# Designing a helical minibinder against a Klosneuvirinae DUF2493 protein

The target is a DUF2493 domain-containing protein from Klosneuvirinae, possibly just one domain of it: MVNEKHVGIVGYRDYHNYNEFCKIIKEWILKNGNIDMIISGGCKGTDTLAEKYAKENNIPIKLFLPDWDKYGDSAGPIRNKEIVNSSTHLIALPSKKSKGTYTTIQMAKKKKIPIMEKCID

The starting binder is a 72-residue miniprotein: MIEVSKEELEFYVKKMKKVFENVKTIDDLEDAFLILLSILIMNPEDERTALLYILGFSEYAKRKIKEILEAQ

Predicted complex (target, then binder):
Amino acid sequence: MVNEKHVGIVGYRDYHNYNEFCKIIKEWILKNGNIDMIISGGCKGTDTLAEKYAKENNIPIKLFLPDWDKYGDSAGPIRNKEIVNSSTHLIALPSKKSKGTYTTIQMAKKKKIPIMEKCID
Amino acid sequence: MIEVSKEELEFYVKKMKKVFENVKTIDDLEDAFLILLSILIMNPEDERTALLYILGFSEYAKRKIKEILEAQ
């Protein structure tokens, strides 16, 4: 039986502290084991940190980019649902200044996947 | 009172197709609702546009519920 861990990483779009980010990911790995794939939304901030981490550690990454042309205002939320649907686990780095990450957390709770939630401010 | 044409309503109903993509049962309707909430939260527009999203969602949900019940 293959227990691959496909970890969605979502969070604040103005979060740039890579050293803190790495500590959070290493803490997750200590608790849960190795990450087999990172799933990211391809945006700024947390998503960019996740892409950098994946590259530096040779972890496969899967990107779910919003299709603004096709879905307009719905593109982000639809992409966030796709992230959750493709994830076995979620790491969420919300900010008090951000509302969108909390709706993604709720989607993950409904799907009953494990979530590590760490507010970065 | 807000006036909404058939064409305008149907435009927003069509936007909901992807939102309801994985809704197969009545219990799945919460998934679609969470996407609607995310749209309204992440893209704060004028009150009329928010209402149109809600009306399109409501009309699509009505059609989807009928579809689910008729398949049983």

The site is mostly helical. One stretch of the target, from Trp68 to Lys81, includes a short loop at Gly72 and Asp73. A second runs from the loop residue Lys99 along a helix to Lys110.

All structures and binding effects here are predictions from computer models, not measurements. Each variant is compared with the template, the best design up to that point. The starting binder, our first template, cannot be placed on the target with confidence.

## 1. Positions 31 and 35

The first variant changes aspartate 31 to glutamine and isoleucine 35 to leucine, both in the binder's second helix. Predicted binding is reduced. The pair removes a negative charge and moves the branch point of a hydrophobic side chain, but neither design docks reliably, so no contacts can explain the difference. The starting sequence remains the template.

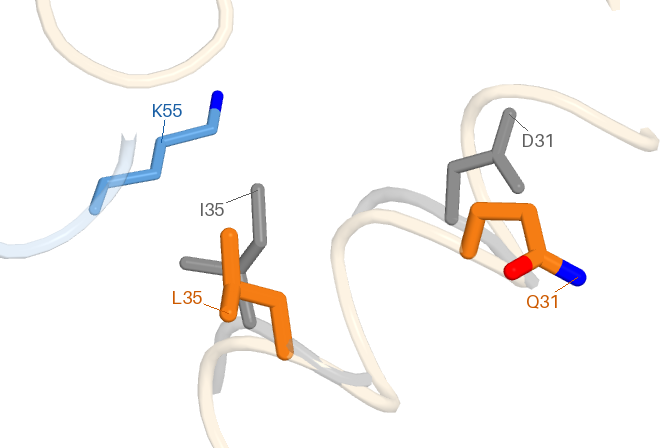
Aspartate 31 to glutamine and isoleucine 35 to leucine, with the old binder laid onto the new pose near target Lys55; old side chains are gray, new ones orange and target residues blue. Here and below, any dashes link polar atoms that lie close in one sampled model; only those that persist from model to model count as bonds in the text.

## 2. Position 18

Changing lysine 18 to proline, in the first helix, improves predicted binding. There is now a credible pose, in which Pro18 rests against the target's Tyr71. Proline is usually costly inside a helix, but its ring pairs well with aromatic side chains, and shedding a positive charge may also help near a lysine-rich surface. This variant becomes the template.

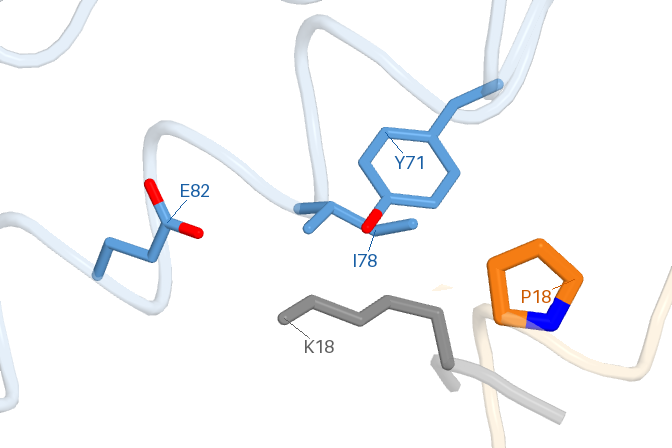
Lysine 18 to proline, with target Tyr71, Ile78 and Glu82.

## 3. Positions 18 and 31

With proline 18 changed to glycine and aspartate 31 to asparagine, predicted binding is reduced. In the template, Pro18 meets the target's Tyr71, while Asp31 forms salt bridges with the target's Lys81 and Lys110. Glycine has no ring to offer and asparagine no charge, and the pose becomes uncertain again. Either loss could be responsible, and neither substitution is kept.

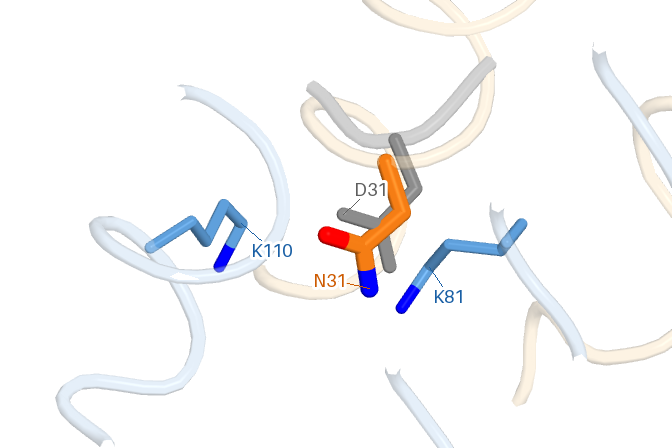
Aspartate 31 to asparagine, with target Lys81 and Lys110.

## 4. Positions 43 and 44

This variant takes asparagine 43 to lysine at the end of the second helix, and proline 44 to alanine in the following loop. Predicted binding is improved. Asn43 only grazes the target's Asp73, whereas the longer, positive Lys43 lies against it and forms a salt bridge. Position 44 has no lasting target contact in either form.

Elsewhere, the backbone of binder Asp27 gains a hydrogen bond to target Lys110 and binder Leu37 reaches target Thr103, while binder Glu21 loses its hydrogen bond to target Tyr71. The salt bridge is a plausible source of the gain, though the substitutions are not tested separately. Both enter the template.

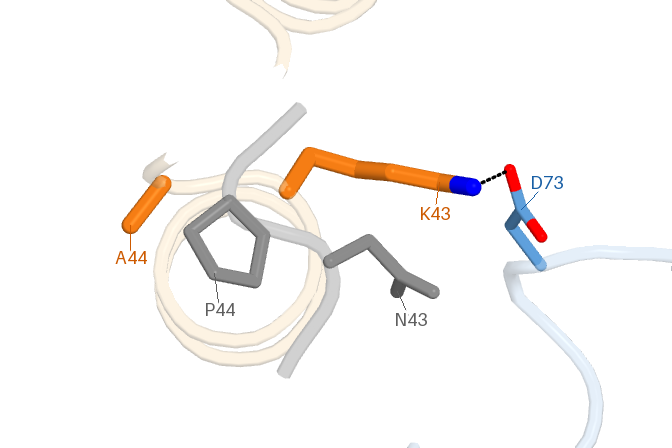
Asparagine 43 to lysine and proline 44 to alanine, with target Asp73.

## 5. Positions 15 and 38

Lysine 15 to histidine, in the first helix, together with serine 38 to glycine, in the second, gives improved predicted binding. Lys15 brushes the target's Ser74, and His15 extends that light contact to Tyr71 and Gly72. Ser38 sits against the target's Pro77 and Thr103, which Gly38 only skims.

Binder Leu37 also gains contact with target Tyr102, so removing the serine side chain may let the second helix settle more comfortably. The credit cannot be divided here, and both substitutions are carried forward.

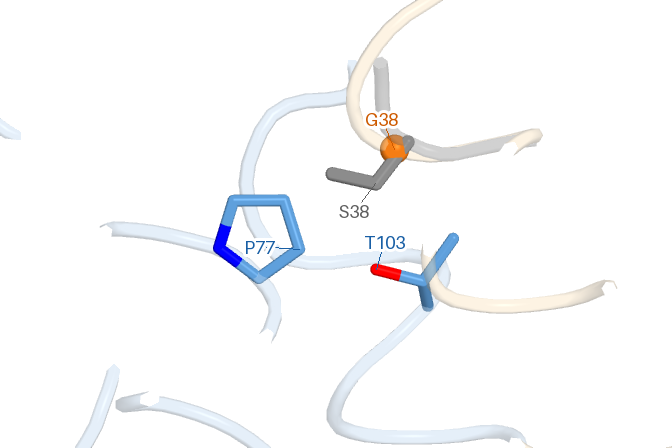
Serine 38 to glycine, with target Pro77 and Thr103.

## 6. Position 27

When aspartate 27, early in the second helix, is changed to glutamate, predicted binding is reduced. Glu27 keeps the backbone hydrogen bond to the target's Lys110 but loses the salt bridge to it. At the far end of the helix, binder Met42 loses contact with target Pro77, and binder Lys43 its salt bridge to target Asp73. The charge is the same, so the extra methylene probably puts the carboxylate in a less useful place. The template keeps Asp27.

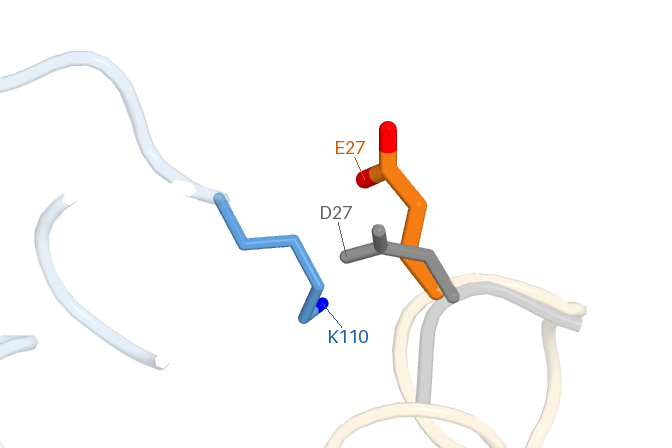
Aspartate 27 to glutamate, with target Lys110.

## 7. Position 53

In the third helix, tyrosine 53 is changed to phenylalanine, and predicted binding is reduced. Both rings lie against the target's Asp73, but only tyrosine hydrogen-bonds to it. Since the hydroxyl is the sole chemical difference, that bond is the likely reason to prefer Tyr53, which stays.

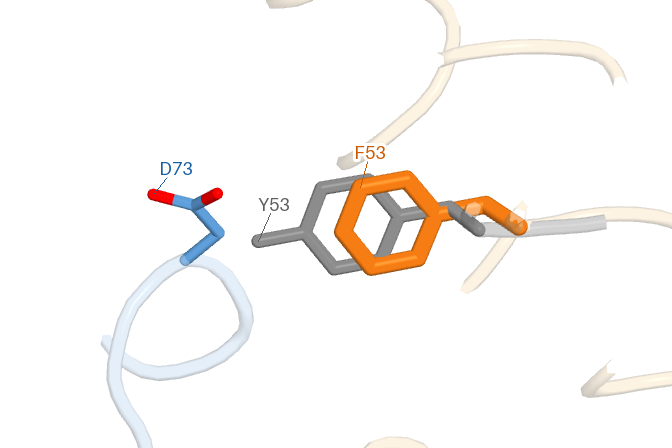
Tyrosine 53 to phenylalanine, with target Asp73.

## 8. Positions 16 and 39

Methionine 16 to leucine in the first helix and isoleucine 39 to valine in the second together improve predicted binding. Met16 has a glancing contact with the target's Ser74, and Leu16 has no persistent one. Ile39 sits against that same serine, while the smaller Val39 meets both it and the neighboring Asp73.

The first helix also engages more fully. Binder His15 hydrogen-bonds to the backbone of target Asp69 and leans on target Gly72, and binder Pro18 reaches target Lys70. Less bulk near Ser74 may allow a closer fit, though either substitution could be behind it. This variant becomes the template.

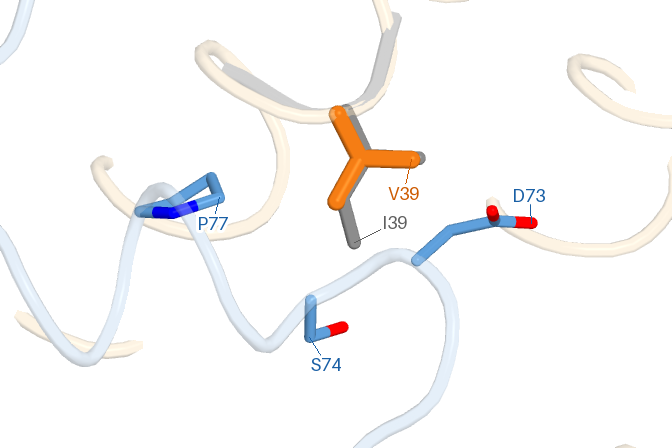
Isoleucine 39 to valine, with target Asp73, Ser74 and Pro77.

## 9. Positions 39 and 41

Valine 39 to threonine and isoleucine 41 to alanine, both in the second helix, leave predicted binding greatly reduced. Thr39 stays against the target's Asp73 but trades valine's packing with Ser74 for a hydrogen bond. Ala41 still touches the target's Lys99, with much less side chain to offer.

Binder Leu37 loses target Tyr102 and Thr103, and binder His15 loses its bond to the target's Asp69 backbone. Such scattered losses suggest that the binder sits less well overall. The template is unchanged.

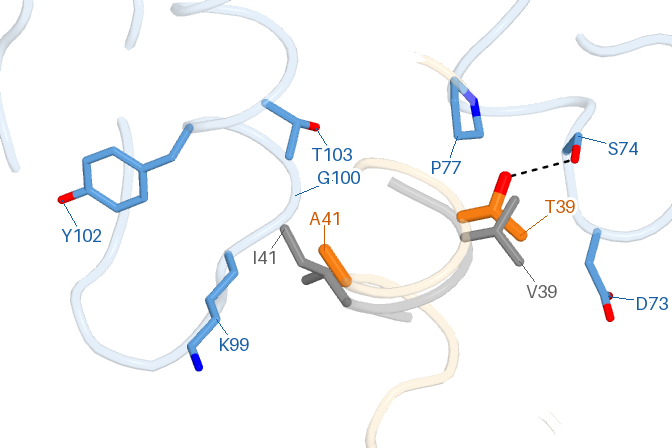
Valine 39 to threonine and isoleucine 41 to alanine, with target residues including Asp73, Ser74, Lys99, Tyr102 and Thr103.

## 10. Positions 15 and 39

Here histidine 15 is changed to lysine and valine 39 to threonine. Predicted binding is sharply reduced. Lys15 gives up histidine's contacts with the target's Asp69 backbone, Tyr71 and Gly72, and forms a salt bridge with Asp73 instead. Thr39 again hydrogen-bonds to the target's Ser74.

Meanwhile binder Lys43 loses its own salt bridge to Asp73, binder Tyr53 its bond to that residue's backbone, and binder Met42 its contact with target Pro77. The new salt bridge appears to come at the expense of existing interactions. Neither substitution is kept.

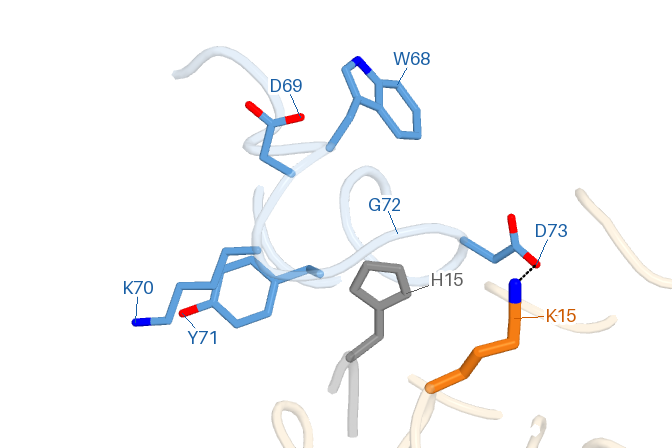
Histidine 15 to lysine, with target Trp68 through Asp73.

## 11. Positions 4 and 20

Changing valine 4 to proline in the N-terminal loop and phenylalanine 20 to valine in the first helix greatly reduces predicted binding. Neither position holds a contact with the target, before or after, yet the interface shifts. Binder His15 swaps its bond to the target's Asp69 backbone for a backbone bond to target Ser74. Binder Val19 gains target Ile78, while binder Pro18 and Leu37 lose target Lys70 and Tyr102, respectively.

The effect is presumably indirect, perhaps because a large aromatic residue helps hold the binder's helices in place. The template stands.

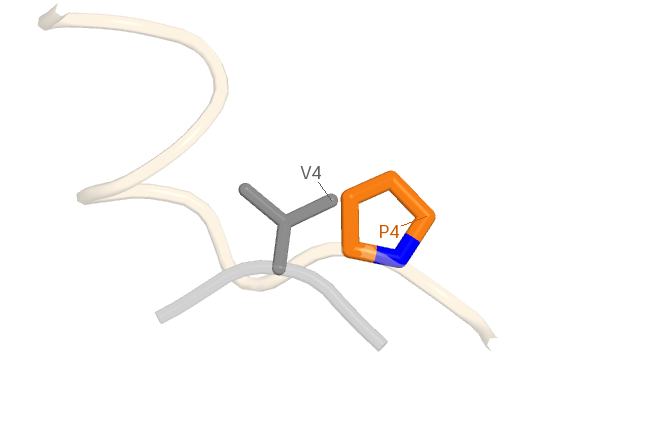
Valine 4 to proline, with the old binder laid onto the new pose and no target residue close enough to draw.

## 12. Position 11

With phenylalanine 11 changed to glutamate in the first helix, predicted binding is reduced. Neither side chain engages the target consistently, but binder His15, one turn along, loses its bond to the target's Asp69 backbone. The contacts do not show why; replacing a hydrophobic ring with a charge may disturb how the helix sits. Phe11 is retained.

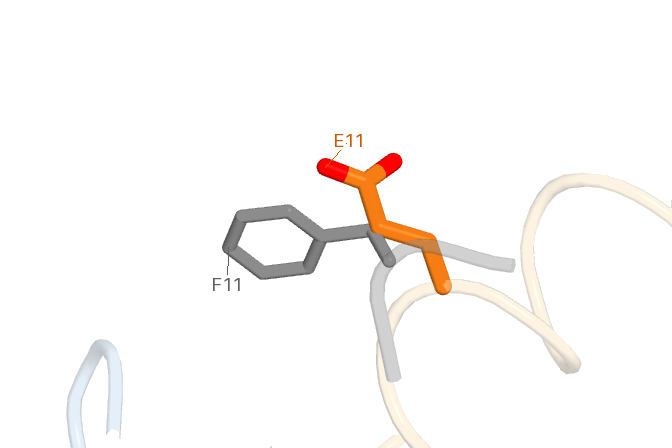
Phenylalanine 11 to glutamate, with no target residue close enough to draw.

## 13. Positions 15 and 41

Histidine 15 to lysine is now paired with isoleucine 41 to alanine, and predicted binding is much reduced. Lys15 again abandons histidine's contacts for a salt bridge to the target's Asp73, and Ala41 stays in touch with the target's Lys99.

Binder Leu34 gains contact with target Lys110, but binder Glu30 loses its salt bridge to that lysine. Binder Pro18 and Leu37 also part from target Lys70 and Tyr102, respectively. Both helices seem to be seated differently, and the pair is discarded.

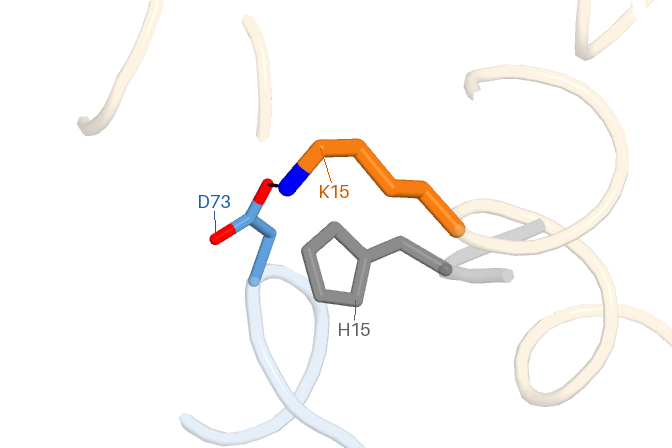
Histidine 15 to lysine, with the old binder laid onto the new pose beside target Asp73.

## 14. Position 15

On its own, histidine 15 to lysine greatly reduces predicted binding. His15 bonds to the target's Asp69 backbone and fits against Tyr71 and Gly72, whereas Lys15 only brushes Asp69 and Tyr71. Binder Tyr53 also loses its bond to the target's Asp73 backbone.

This substitution alone could account for the large losses in variants 10 and 13. Lysine fares poorly with or without a salt bridge, which suggests that this spot favors a compact ring able to pack and hydrogen-bond at once. His15 stays.

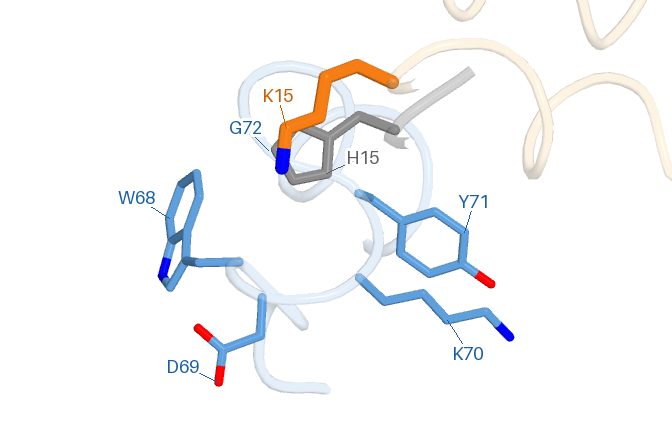
Histidine 15 to lysine, with target Trp68 through Gly72.

## 15. Positions 31 and 34

Aspartate 31 to glutamate and leucine 34 to phenylalanine, both in the second helix, bring a large reduction in predicted binding. In the template, Asp31 bridges the target's Lys81 and Lys110, and Leu34 rests on the target's Gln106 and Met107. The variant has no dependable pose. Both replacements are larger, so crowding is a reasonable guess, but neither can be singled out. The template is kept.

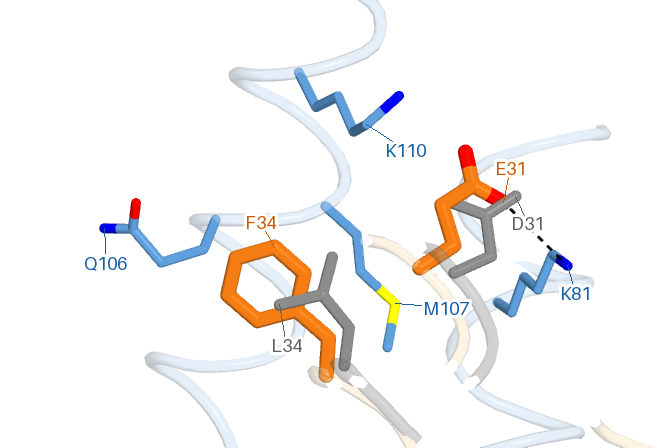
Aspartate 31 to glutamate and leucine 34 to phenylalanine, with target Lys81, Gln106, Met107 and Lys110.

## 16. Positions 42 and 53

This variant changes methionine 42 to aspartate in the second helix and tyrosine 53 to valine in the third. Predicted binding is strongly reduced. Met42 lies against the target's Pro77, a nonpolar ring that the short, charged Asp42 hardly reaches. Tyr53 meets the target's Asp73 and hydrogen-bonds to its side chain and backbone, all of which Val53 forfeits.

A new contact between binder Val19 and target Ile78 evidently does not compensate. Both substitutions probably contribute, and neither is adopted.

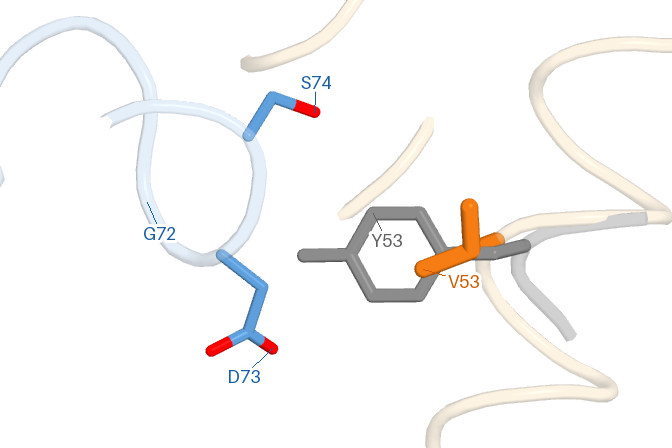
Tyrosine 53 to valine, with target Gly72, Asp73 and Ser74.

## 17. Position 39

As a single substitution, valine 39 to threonine reduces predicted binding. Thr39 keeps valine's contacts with the target's Asp73 and Ser74 and adds a hydrogen bond to the serine, but binder Met42 loses target Pro77. The two side chains are nearly the same shape, so the bond may not repay the cost of taking a hydroxyl out of water.

The loss is smaller than in variant 9, suggesting that Ala41 adds to the penalty there. Val39 remains.

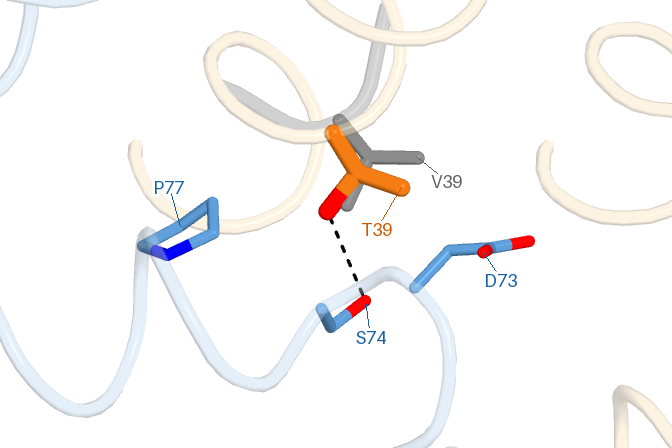
Valine 39 to threonine, with target Asp73, Ser74 and Pro77.

## 18. Positions 19 and 38

Valine 19 to isoleucine in the first helix, with glycine 38 to serine in the second, leaves predicted binding greatly reduced. In the template, Val19 rests on the target's Tyr71, and Gly38 passes close to the target's Pro77 and Thr103. The variant can no longer be docked with confidence. Added bulk at either spot may obstruct the fit, although Ser38 is compatible with a pose in earlier templates. Neither substitution is kept.

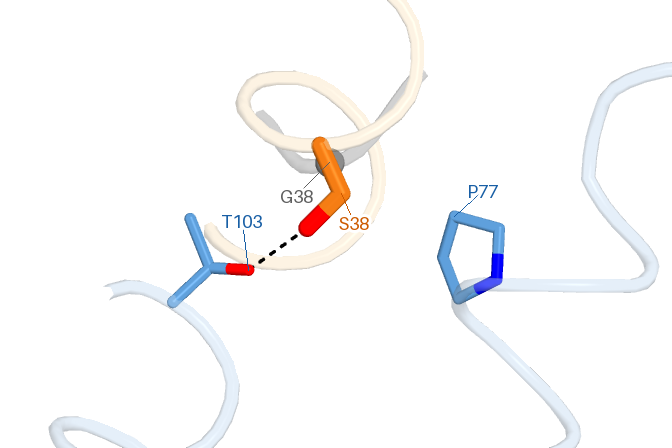
Glycine 38 to serine, with target Pro77 and Thr103.

## The final design

The best design overall is variant 8: MIEVSKEELEFYVKHLKPVFENVKTIDDLEDAFLILLGVLIMKAEDERTALLYILGFSEYAKRKIKEILEAQ

It differs from the start at His15, Leu16, Pro18, Gly38, Val39, Lys43 and Ala44. Its predicted binding is greatly improved, and its interface is modelled with confidence.

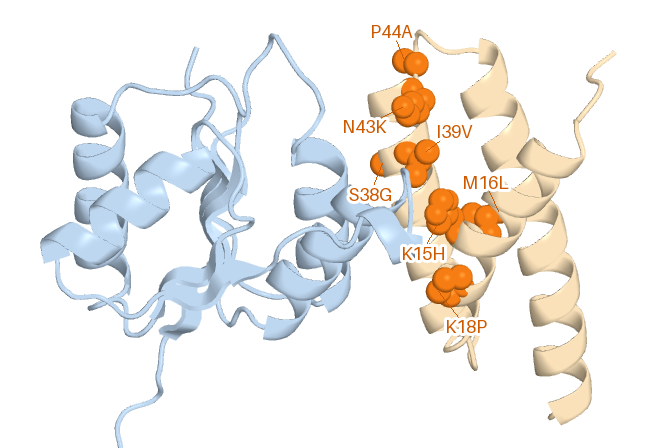
The whole final complex, with the target pale blue, the binder pale orange and the side chains that differ from the start as orange spheres.

## What this target wants from a binder

Around the target's Asp69 to Gly72, the predictions favor compact side chains on the first helix. His15 supplies a ring and a hydrogen bond, and Pro18 and Val19 cover Tyr71, with binder Lys14 adding a salt bridge to Asp69. At the target's Asp73, they favor a positive charge from position 43 and a hydroxyl-bearing ring from position 53.

The second helix carries much of the rest. Its acidic Asp27, Glu30 and Asp31 pair with the target's Lys110, and Asp31 with Lys81 too. Hydrophobic Leu34, Ile35, Leu37, Ile41 and Met42 follow, covering the target's Pro77, Ile78 and the stretch from Lys99 to Met107. Among them, the favored design has glycine at 38 and a small, nonpolar valine at 39.

The clearest things to avoid, each tested alone, are lysine at 15, glutamate at 11 or 27, threonine at 39 and phenylalanine at 53. Paired substitutions also argue, less directly, against altering Asp31, enlarging positions 19, 34 or 38, and shrinking positions 20, 41 or 42. In these predictions, a new hydrogen bond or salt bridge is no guarantee of a gain when the surrounding contacts suffer.